# Editing a nanobody against a fungal DUF423 protein

Our starting design is a 122-residue nanobody (VHH), and it has no settled place on its target: the model cannot dock it with any confidence. The target is a DUF423-domain-containing protein from fungi. Every structure and binding call here comes from prediction, and none has been measured.

Target sequence: MDRETFWKIGASYGAAAVALGAFGAHGLKRHINDPARIANWNTAAHYQLIHAVVVLVAGDHPVAASLLTAGMTMFSGSIYALTLDPARFRFMGPITPLGGLLMIAGWVTLAFSKSGNATRAMRL

Starting nanobody: DVQLVESGGGSVQAGGSLRLSCAASGRGHEILAMAWFRQAPGKEREFVVAITLVNGLTSYADSVKGRFTISVDNAKDTVYLQMNSLKPEDTAVYYCAALAEDKDTGTVYFYWGLGTQVTVSS

The two are predicted to dock like this:
């Protein structure tokens, strides 16, 4: 994937994370009484927003951006599904820890990379 | 496409050991991570262990920590699962999985193997 594609993914995932976080804070409480499930949803939305921002600006680091994108999709996506319908989506439970590992690997890849054109993204 | 071929399954008594292998093949793909999952009869498929190939990070399910070890061949496309101190509750079909990126498009795909049976008798 190229830099423009990661920009669009990061922006789209960021918008979705804000909407999902708002649903978690206001809408989800009307349908689910379990505080642990609501907390899991909010964690998933927060992680998605944070990693969407990283993907938005990680165009010079495509391996890291791919790991972060796949990781947050699997981590947060599996948690959303398991929160909404745990019986239907319980097969997604094993995907959550793999998503977490991929996000960690993405951050480690960035930590050992040279900084790229971060100032160019700031100018835009 | 990526093909995954598992081997090394079989029967063993409790306390015994087995070594599973998973060979990945396929042109035009870069493998980002490989994992083992398992599915016991009547249960959902569960995560066992994964390794990232770029930096060698691992994550183990709590039920197998200290007993199972994942490792990667220097060829990078084969992973091994050393399973020690096996228990009857480890009986399952073990599936290899890979997360791979198409080098041309950058699209990431998740691939499953066909599985290998592991049976641990008491």
């Amino acid at each position: 994937m190229d830099r423009e594609t990661f920009w669009k993914i990061g922006a789209s995932y960021g918008a979705a994370a804000v909407a999902l976080g708002a649903f978690g804070a206001h809408g989800l409480k009307r349908h689910i009484n379990d505080p642990a499930r609501i907390a899991n949803w909010n964690t998933a939305a927060h992680y998605q927003l944070i990693h969407a921002v990283v993907v938005l600006v990680a165009g010079d680091h495509p391996v890291a951006a791919s790991l972060l994108t796949a990781g947050m999709t699997m981590f947060s996506g599996s948690i959303y599904a398991l929160t909404l319908d745990p019986a239907r989506f319980r097969f997604m439970g094993p995907i959550t820890p793999l998503g977490g590992l991929l996000m960690i690997a993405g951050w480690v890849t960035l930590a050992f990379s040279k900084s790229g054109n971060a100032t160019r993204a700031m100018r835009l | 496409d990526v093909q995954l071929v598992e081997s090394g399954g079989g029967s063993v008594q409790a306390g015994g050991s087995l070594r599973l292998s998973c060979a990945a093949s396929g042109r035009g793909h870069e493998i980002l991570a490989m994992a083992w999952f398992r599915q016991a009869p009547g249960k959902e498929r569960e995560f066992v262990v994964a390794i990232t190939l770029v930096n060698g990070l691992t994550s183990y399910a709590d039920s197998v920590k200290g007993r199972f070890t994942i490792s990667v061949d220097n060829a990078k496309d084969t992973v091994y699962l050393q399973m020690n101190s096996l228990k009857p509750e480890d009986t399952a079909v073990y599936y290899c999985a890979a997360l791979a990126e198409d080098k041309d498009t950058g699209t990431v795909y998740f691939y499953w193997g066909l599985g290998t049976q592991v049976t641990v008798s008491s």

Residues are numbered sequentially along each chain, without an antibody numbering scheme. Edits are always to the nanobody, and each mutant is built on the running best and compared with it.

## 1. S59T

Q: Is the S59T mutant predicted to bind the target more strongly?

A: No, it appears to bind more weakly. Threonine keeps the hydroxyl of this CDR2 serine and adds a methyl group. Neither version docks convincingly, so there are no dependable contacts to explain the drop. The starting design remains the running best.

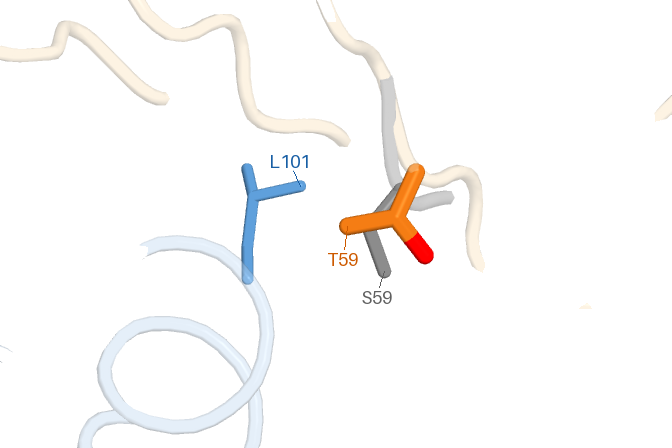
S59T near target L101, with the old side chain in gray, the new one in orange and target residues in blue. The close-ups each come from a single predicted structure, whose polar contacts are dashed; the text counts only contacts that most of the models share.

## 2. V54L

Q: V54L: good idea or bad idea for binding?

A: Bad idea; predicted binding drops. Leucine lengthens a hydrophobic side chain in CDR2, but the nanobody's placement is as uncertain as before, leaving the cause unclear. V54 stays.

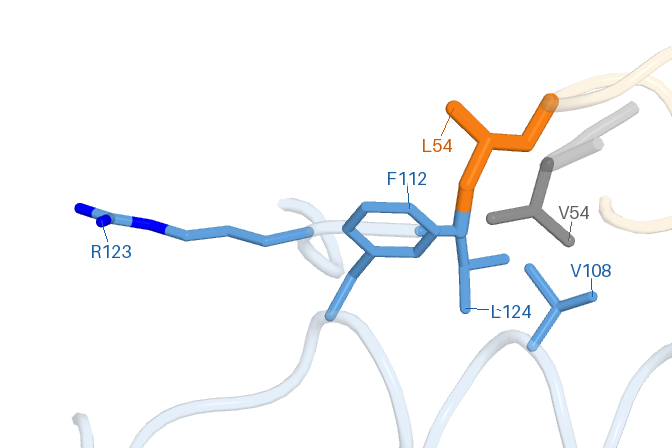
V54L with target V108, F112, R123 and L124, the old binder laid onto the new pose.

## 3. L99V

Q: Does L99V make the nanobody bind the target better?

A: Yes, predicted binding goes up sharply. Shortening this CDR3 residue by one carbon gives the nanobody a well-defined pose, with V99 resting against target M74, L98 and L102.

These helical residues offer a greasy surface that suits a compact hydrocarbon side chain. Valine may let the two proteins approach closely where leucine sticks out too far, though there is no reliable earlier pose to check that against. L99V becomes the running best.

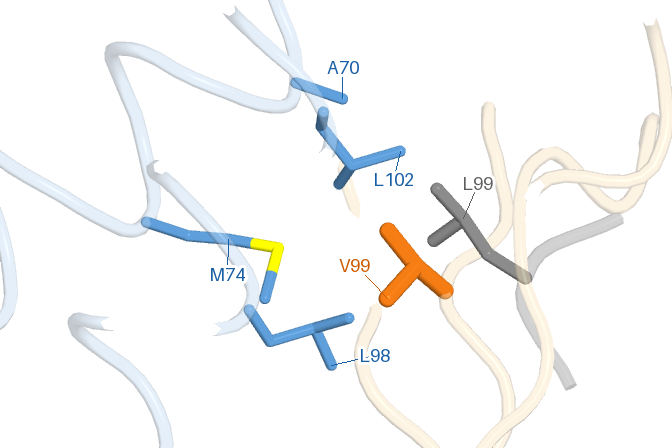
L99V with target A70, M74, L98 and L102.

## 4. L32H

Q: Is the L32H mutant expected to bind more strongly?

A: No, it appears to bind far more weakly. In the running best, L32 of CDR1 lies against target S66, and with histidine the docking becomes uncertain again. Target S66 is polar, but it sits between V63 and L67 on a largely hydrophobic helix, which probably suits leucine better than a polar ring. L32 stays.

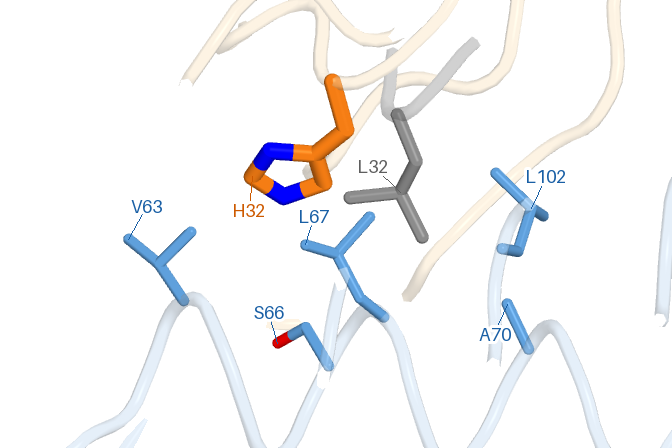
L32H with target V63, S66, L67, A70 and L102.

## 5. A50W/V54W

Q: A50W/V54W: good idea or bad idea?

A: Bad idea; computed binding falls steeply. Both positions are in CDR2. Beforehand, A50 just grazes target L98 and L101, while V54 sits against target V63. With the tryptophans in place, no dependable pose remains.

Crowding is a plausible cause, since tryptophan is the largest side chain, but this mutant cannot tell us which edit is responsible. Both are dropped.

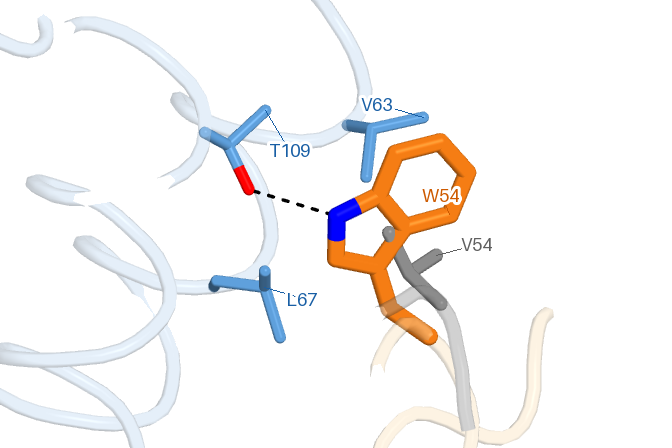
The V54W edit with target V63, L67 and T109.

## 6. A35Y

Q: Does A35Y improve binding?

A: No, it is predicted to bind much worse. A35, at the end of CDR1, only brushes target L98, and the tyrosine mutant has no clear docking position. A light contact can look like an invitation to add bulk, but there is probably too little room here for a ring and its hydroxyl. A35 stays.

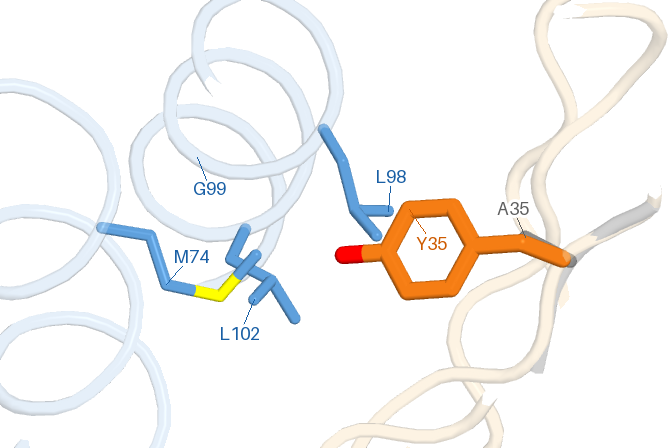
A35Y with target M74, L98, G99 and L102, the mutant laid onto the earlier design's pose.

## 7. E101R

Q: Is the E101R mutant predicted to bind more strongly?

A: Yes, it appears to bind more strongly. In CDR3, E101 lies against target M1 and S66 and hydrogen-bonds to that serine. Arginine reverses the charge, gives up the bond and only skims target S66.

The rest of the interface adjusts. Nanobody L32 moves from target S66 to L67, while framework F37 picks up target I95 and framework F47 picks up target P97. Nanobody A33 loses target L102, and nanobody V99 loses target M74.

These trades don't clearly explain the gain. One possibility is that a negative charge is unwelcome beside this mostly nonpolar surface, even with a hydrogen bond. E101R joins the running best.

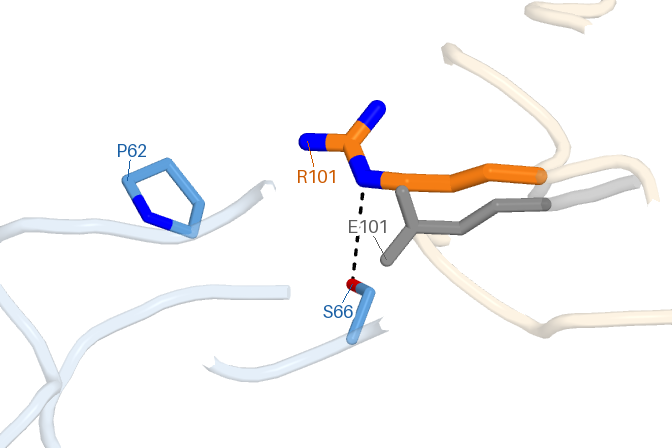
E101R with target P62 and S66, the old binder laid onto the new pose.

## 8. A50L

Q: A50L: good idea or bad idea for binding?

A: Bad idea; predicted affinity plunges. Nanobody A50 lightly touches target L98 and L101, and with leucine the model no longer settles on a pose. Leucine is a chemical match for those neighbors, so size is the likelier problem. That also fits A50W/V54W, and this time position 50 changes alone. The alanine stays.

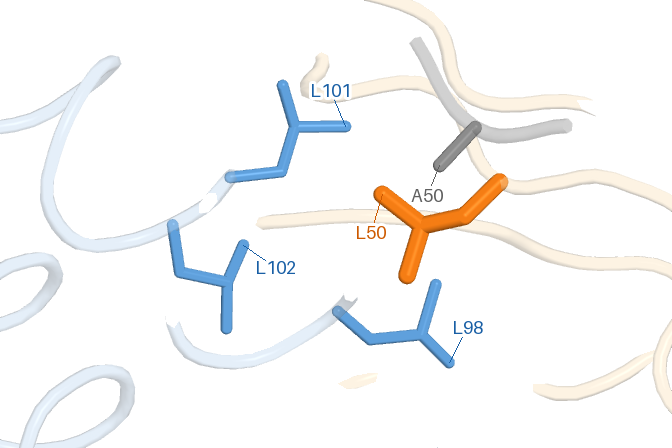
A50L with target L98, L101 and L102.

## 9. H29R/F110M

Q: Does H29R/F110M make the nanobody bind better?

A: Yes, modelled binding goes up. Position 29 in CDR1 makes no consistent contact with the target as either histidine or arginine. In CDR3, F110 lies against target M74, I95 and L98, whereas M110 keeps only I95.

A flexible methionine may be easier to accommodate than a rigid ring, but the reduced contact doesn't account for the improvement, and neither edit is tested alone. Both enter the running best.

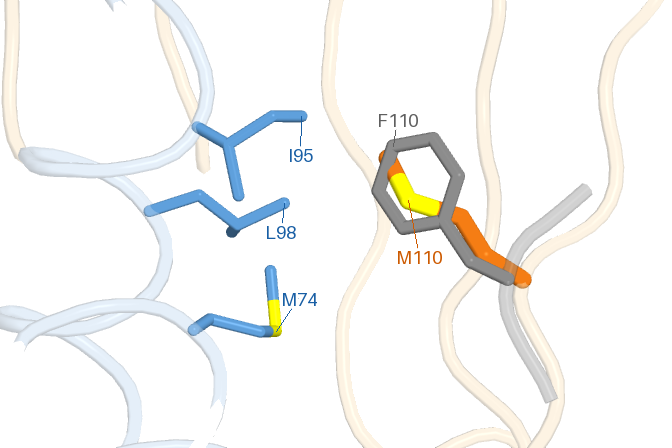
The F110M edit with target M74, I95 and L98.

## 10. S59F

Q: Is the S59F mutant expected to bind more strongly?

A: No, it appears to bind more weakly. Nanobody S59 now sits against target L101. Phenylalanine keeps that contact and also reaches target P97, so the contacts alone don't explain the loss. Threonine also did worse here, in the undocked starting design, which hints that added nonpolar bulk is unhelpful at this position. S59 stays.

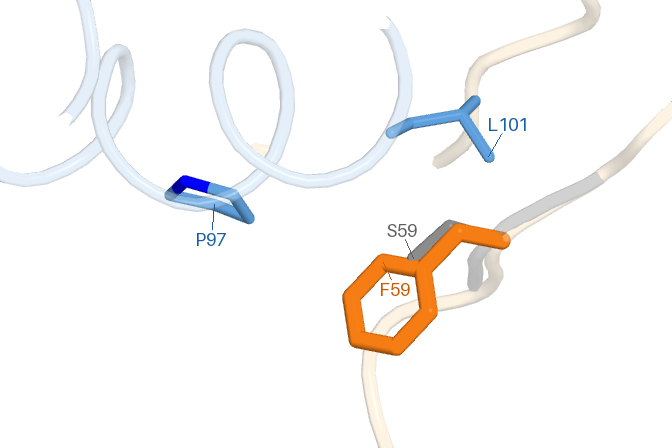
S59F with target P97 and L101.

## 11. L57W/T105L

Q: L57W/T105L: good idea or bad idea?

A: Bad idea; predicted binding drops a long way. L57 in CDR2 nestles against target I104, A105 and V108. Tryptophan still meets target I104 and V108 but loses A105, perhaps because a broad ring cannot reach a small residue between larger neighbors.

In CDR3, nanobody position 105 only grazes target M1 as either threonine or leucine. The visible change is at position 57, but the pair cannot be separated here. Neither edit is kept.

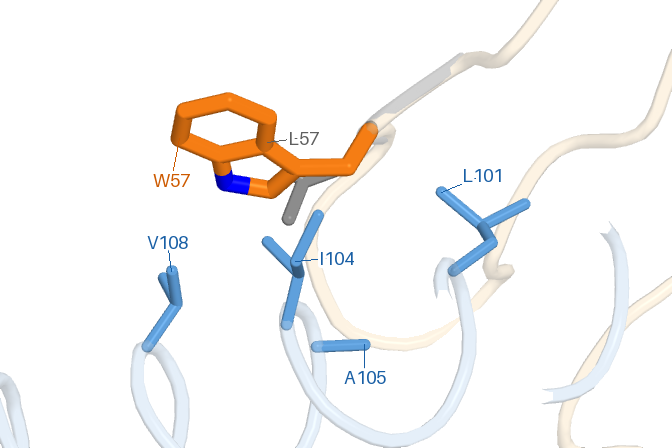
The L57W edit with target L101, I104, A105 and V108.

## 12. R101Q

Q: Does R101Q improve binding?

A: No, predicted binding stays about the same. Nanobody R101 skims target P62, V63 and S66. Glutamine lies against target M1 and S66 and restores the serine hydrogen bond that glutamate made.

Elsewhere, nanobody A33 regains target L102, and nanobody V99 gains target M74 and L98. In exchange, nanobody L32, F47 and N55 lose target L67, L98 and A105, respectively.

Glutamine makes glutamate's contacts yet matches arginine's outcome, suggesting that removing the negative charge matters more than adding a positive one. The running best keeps R101.

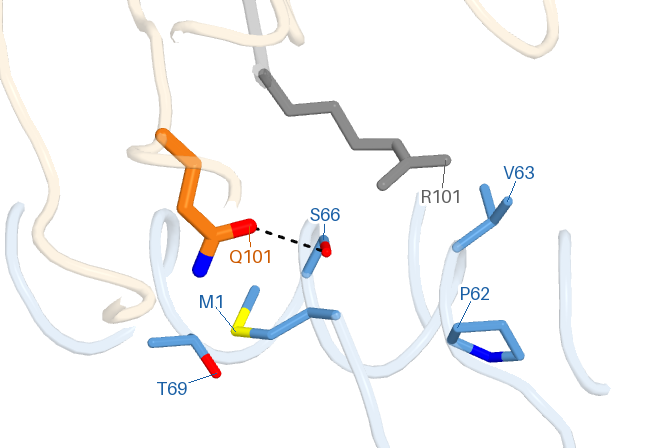
R101Q with target M1, P62, V63, S66 and T69.

## 13. S59N

Q: Is the S59N mutant predicted to bind more strongly?

A: No, it appears comparable. Asparagine keeps serine's contact with target L101 and adds a hydrogen bond to the backbone of target P97. That bond may only repay the cost of stripping water from the amide. A modest polar side chain seems acceptable here, but S59 stays.

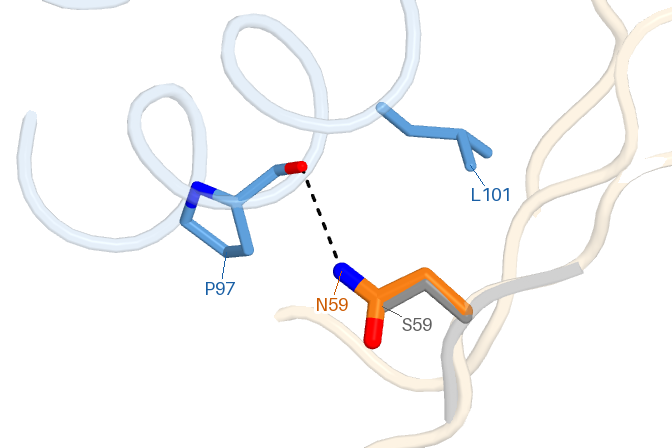
S59N with target P97 and L101.

## 14. D104F

Q: D104F: good idea or bad idea for binding?

A: Neither, really. Computed binding holds steady. D104 in CDR3 just reaches target M1, and phenylalanine brushes target M1 and D2. The position sits beside the target's N-terminal loop, probably too far out for even a big change in chemistry to matter. Nanobody D104 stays.

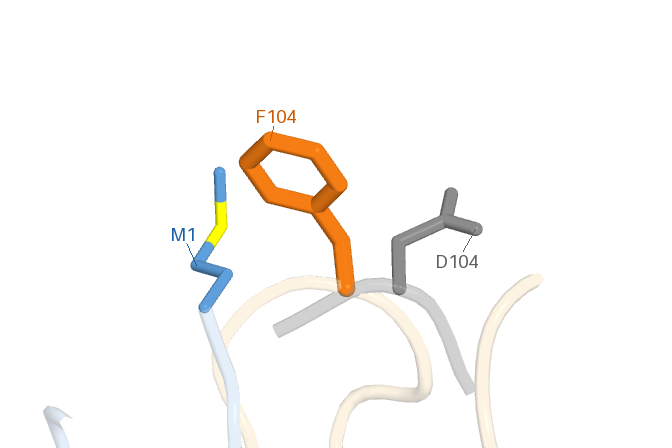
D104F with target M1.

## 15. L57F

Q: Does L57F make the nanobody bind better?

A: No, it is predicted to bind worse. Like tryptophan, phenylalanine keeps target I104 and V108 but loses target A105. Nearby, nanobody N55 also loses its contact with target V108. With position 57 changed alone, the case is stronger that branched leucine fits this stretch of helix better than a flat ring. L57 stays.

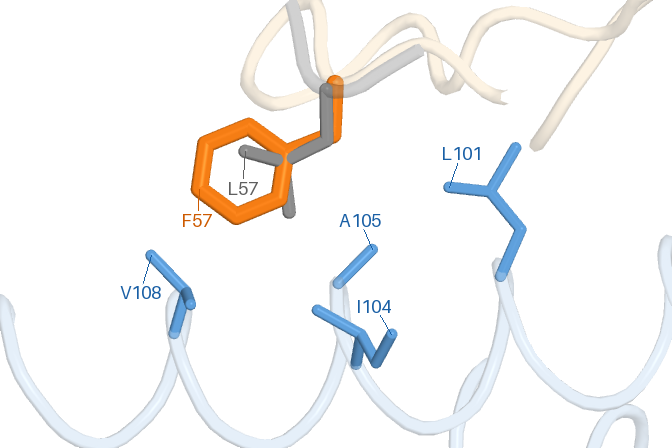
L57F with target L101, I104, A105 and V108.

## What this target wants

The best design overall carries H29R/L99V/E101R/F110M. It is predicted to bind far better than the start, and its interface is modelled with confidence.

Final nanobody: DVQLVESGGGSVQAGGSLRLSCAASGRGREILAMAWFRQAPGKEREFVVAITLVNGLTSYADSVKGRFTISVDNAKDTVYLQMNSLKPEDTAVYYCAAVARDKDTGTVYMYWGLGTQVTVSS

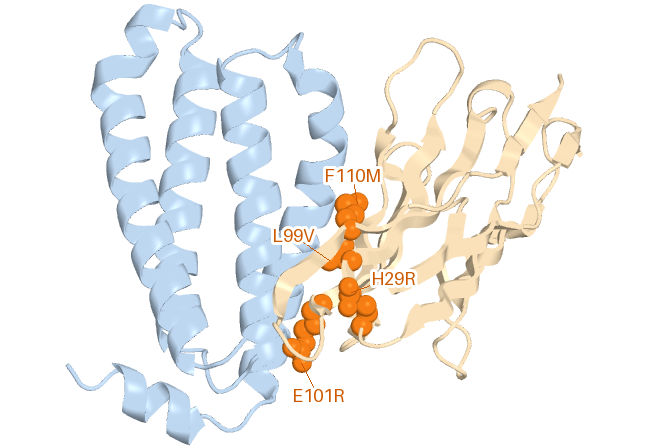
The whole final complex, with the target in pale blue, the binder in pale orange and side chains that differ from the start as orange spheres.

The predictions favor close hydrophobic packing across the target's helices. In CDR3, compact V99 meets target L102, M110 meets target I95, and the nanobody's V108 meets target A70. CDR1 contributes L32 against target L67. From CDR2, V54 meets target V63, T52 covers target L101 and A105, and L57 spans target I104, A105 and V108.

The framework takes part too, with F37 on target P94, I95 and L98, and F47 on target P94, P97 and L98. Polar anchors come from nanobody E44, in a salt bridge with target R90, and nanobody N55, hydrogen-bonded to target T109 and the backbone of target A105. None of these four nanobody residues is edited, so their importance is inferred from the model alone.

On the nanobody, the predictions favor valine at 99, leucine at 32 and 57, alanine at 35 and 50, serine or asparagine at 59, and arginine or glutamine over glutamate at 101. R29 and M110 are supported only as a pair. They disfavor a polar ring at 32, aromatic rings at 57 and 59, and above all extra bulk at 35, 50 and 99, where a small side chain seems to let the two surfaces meet.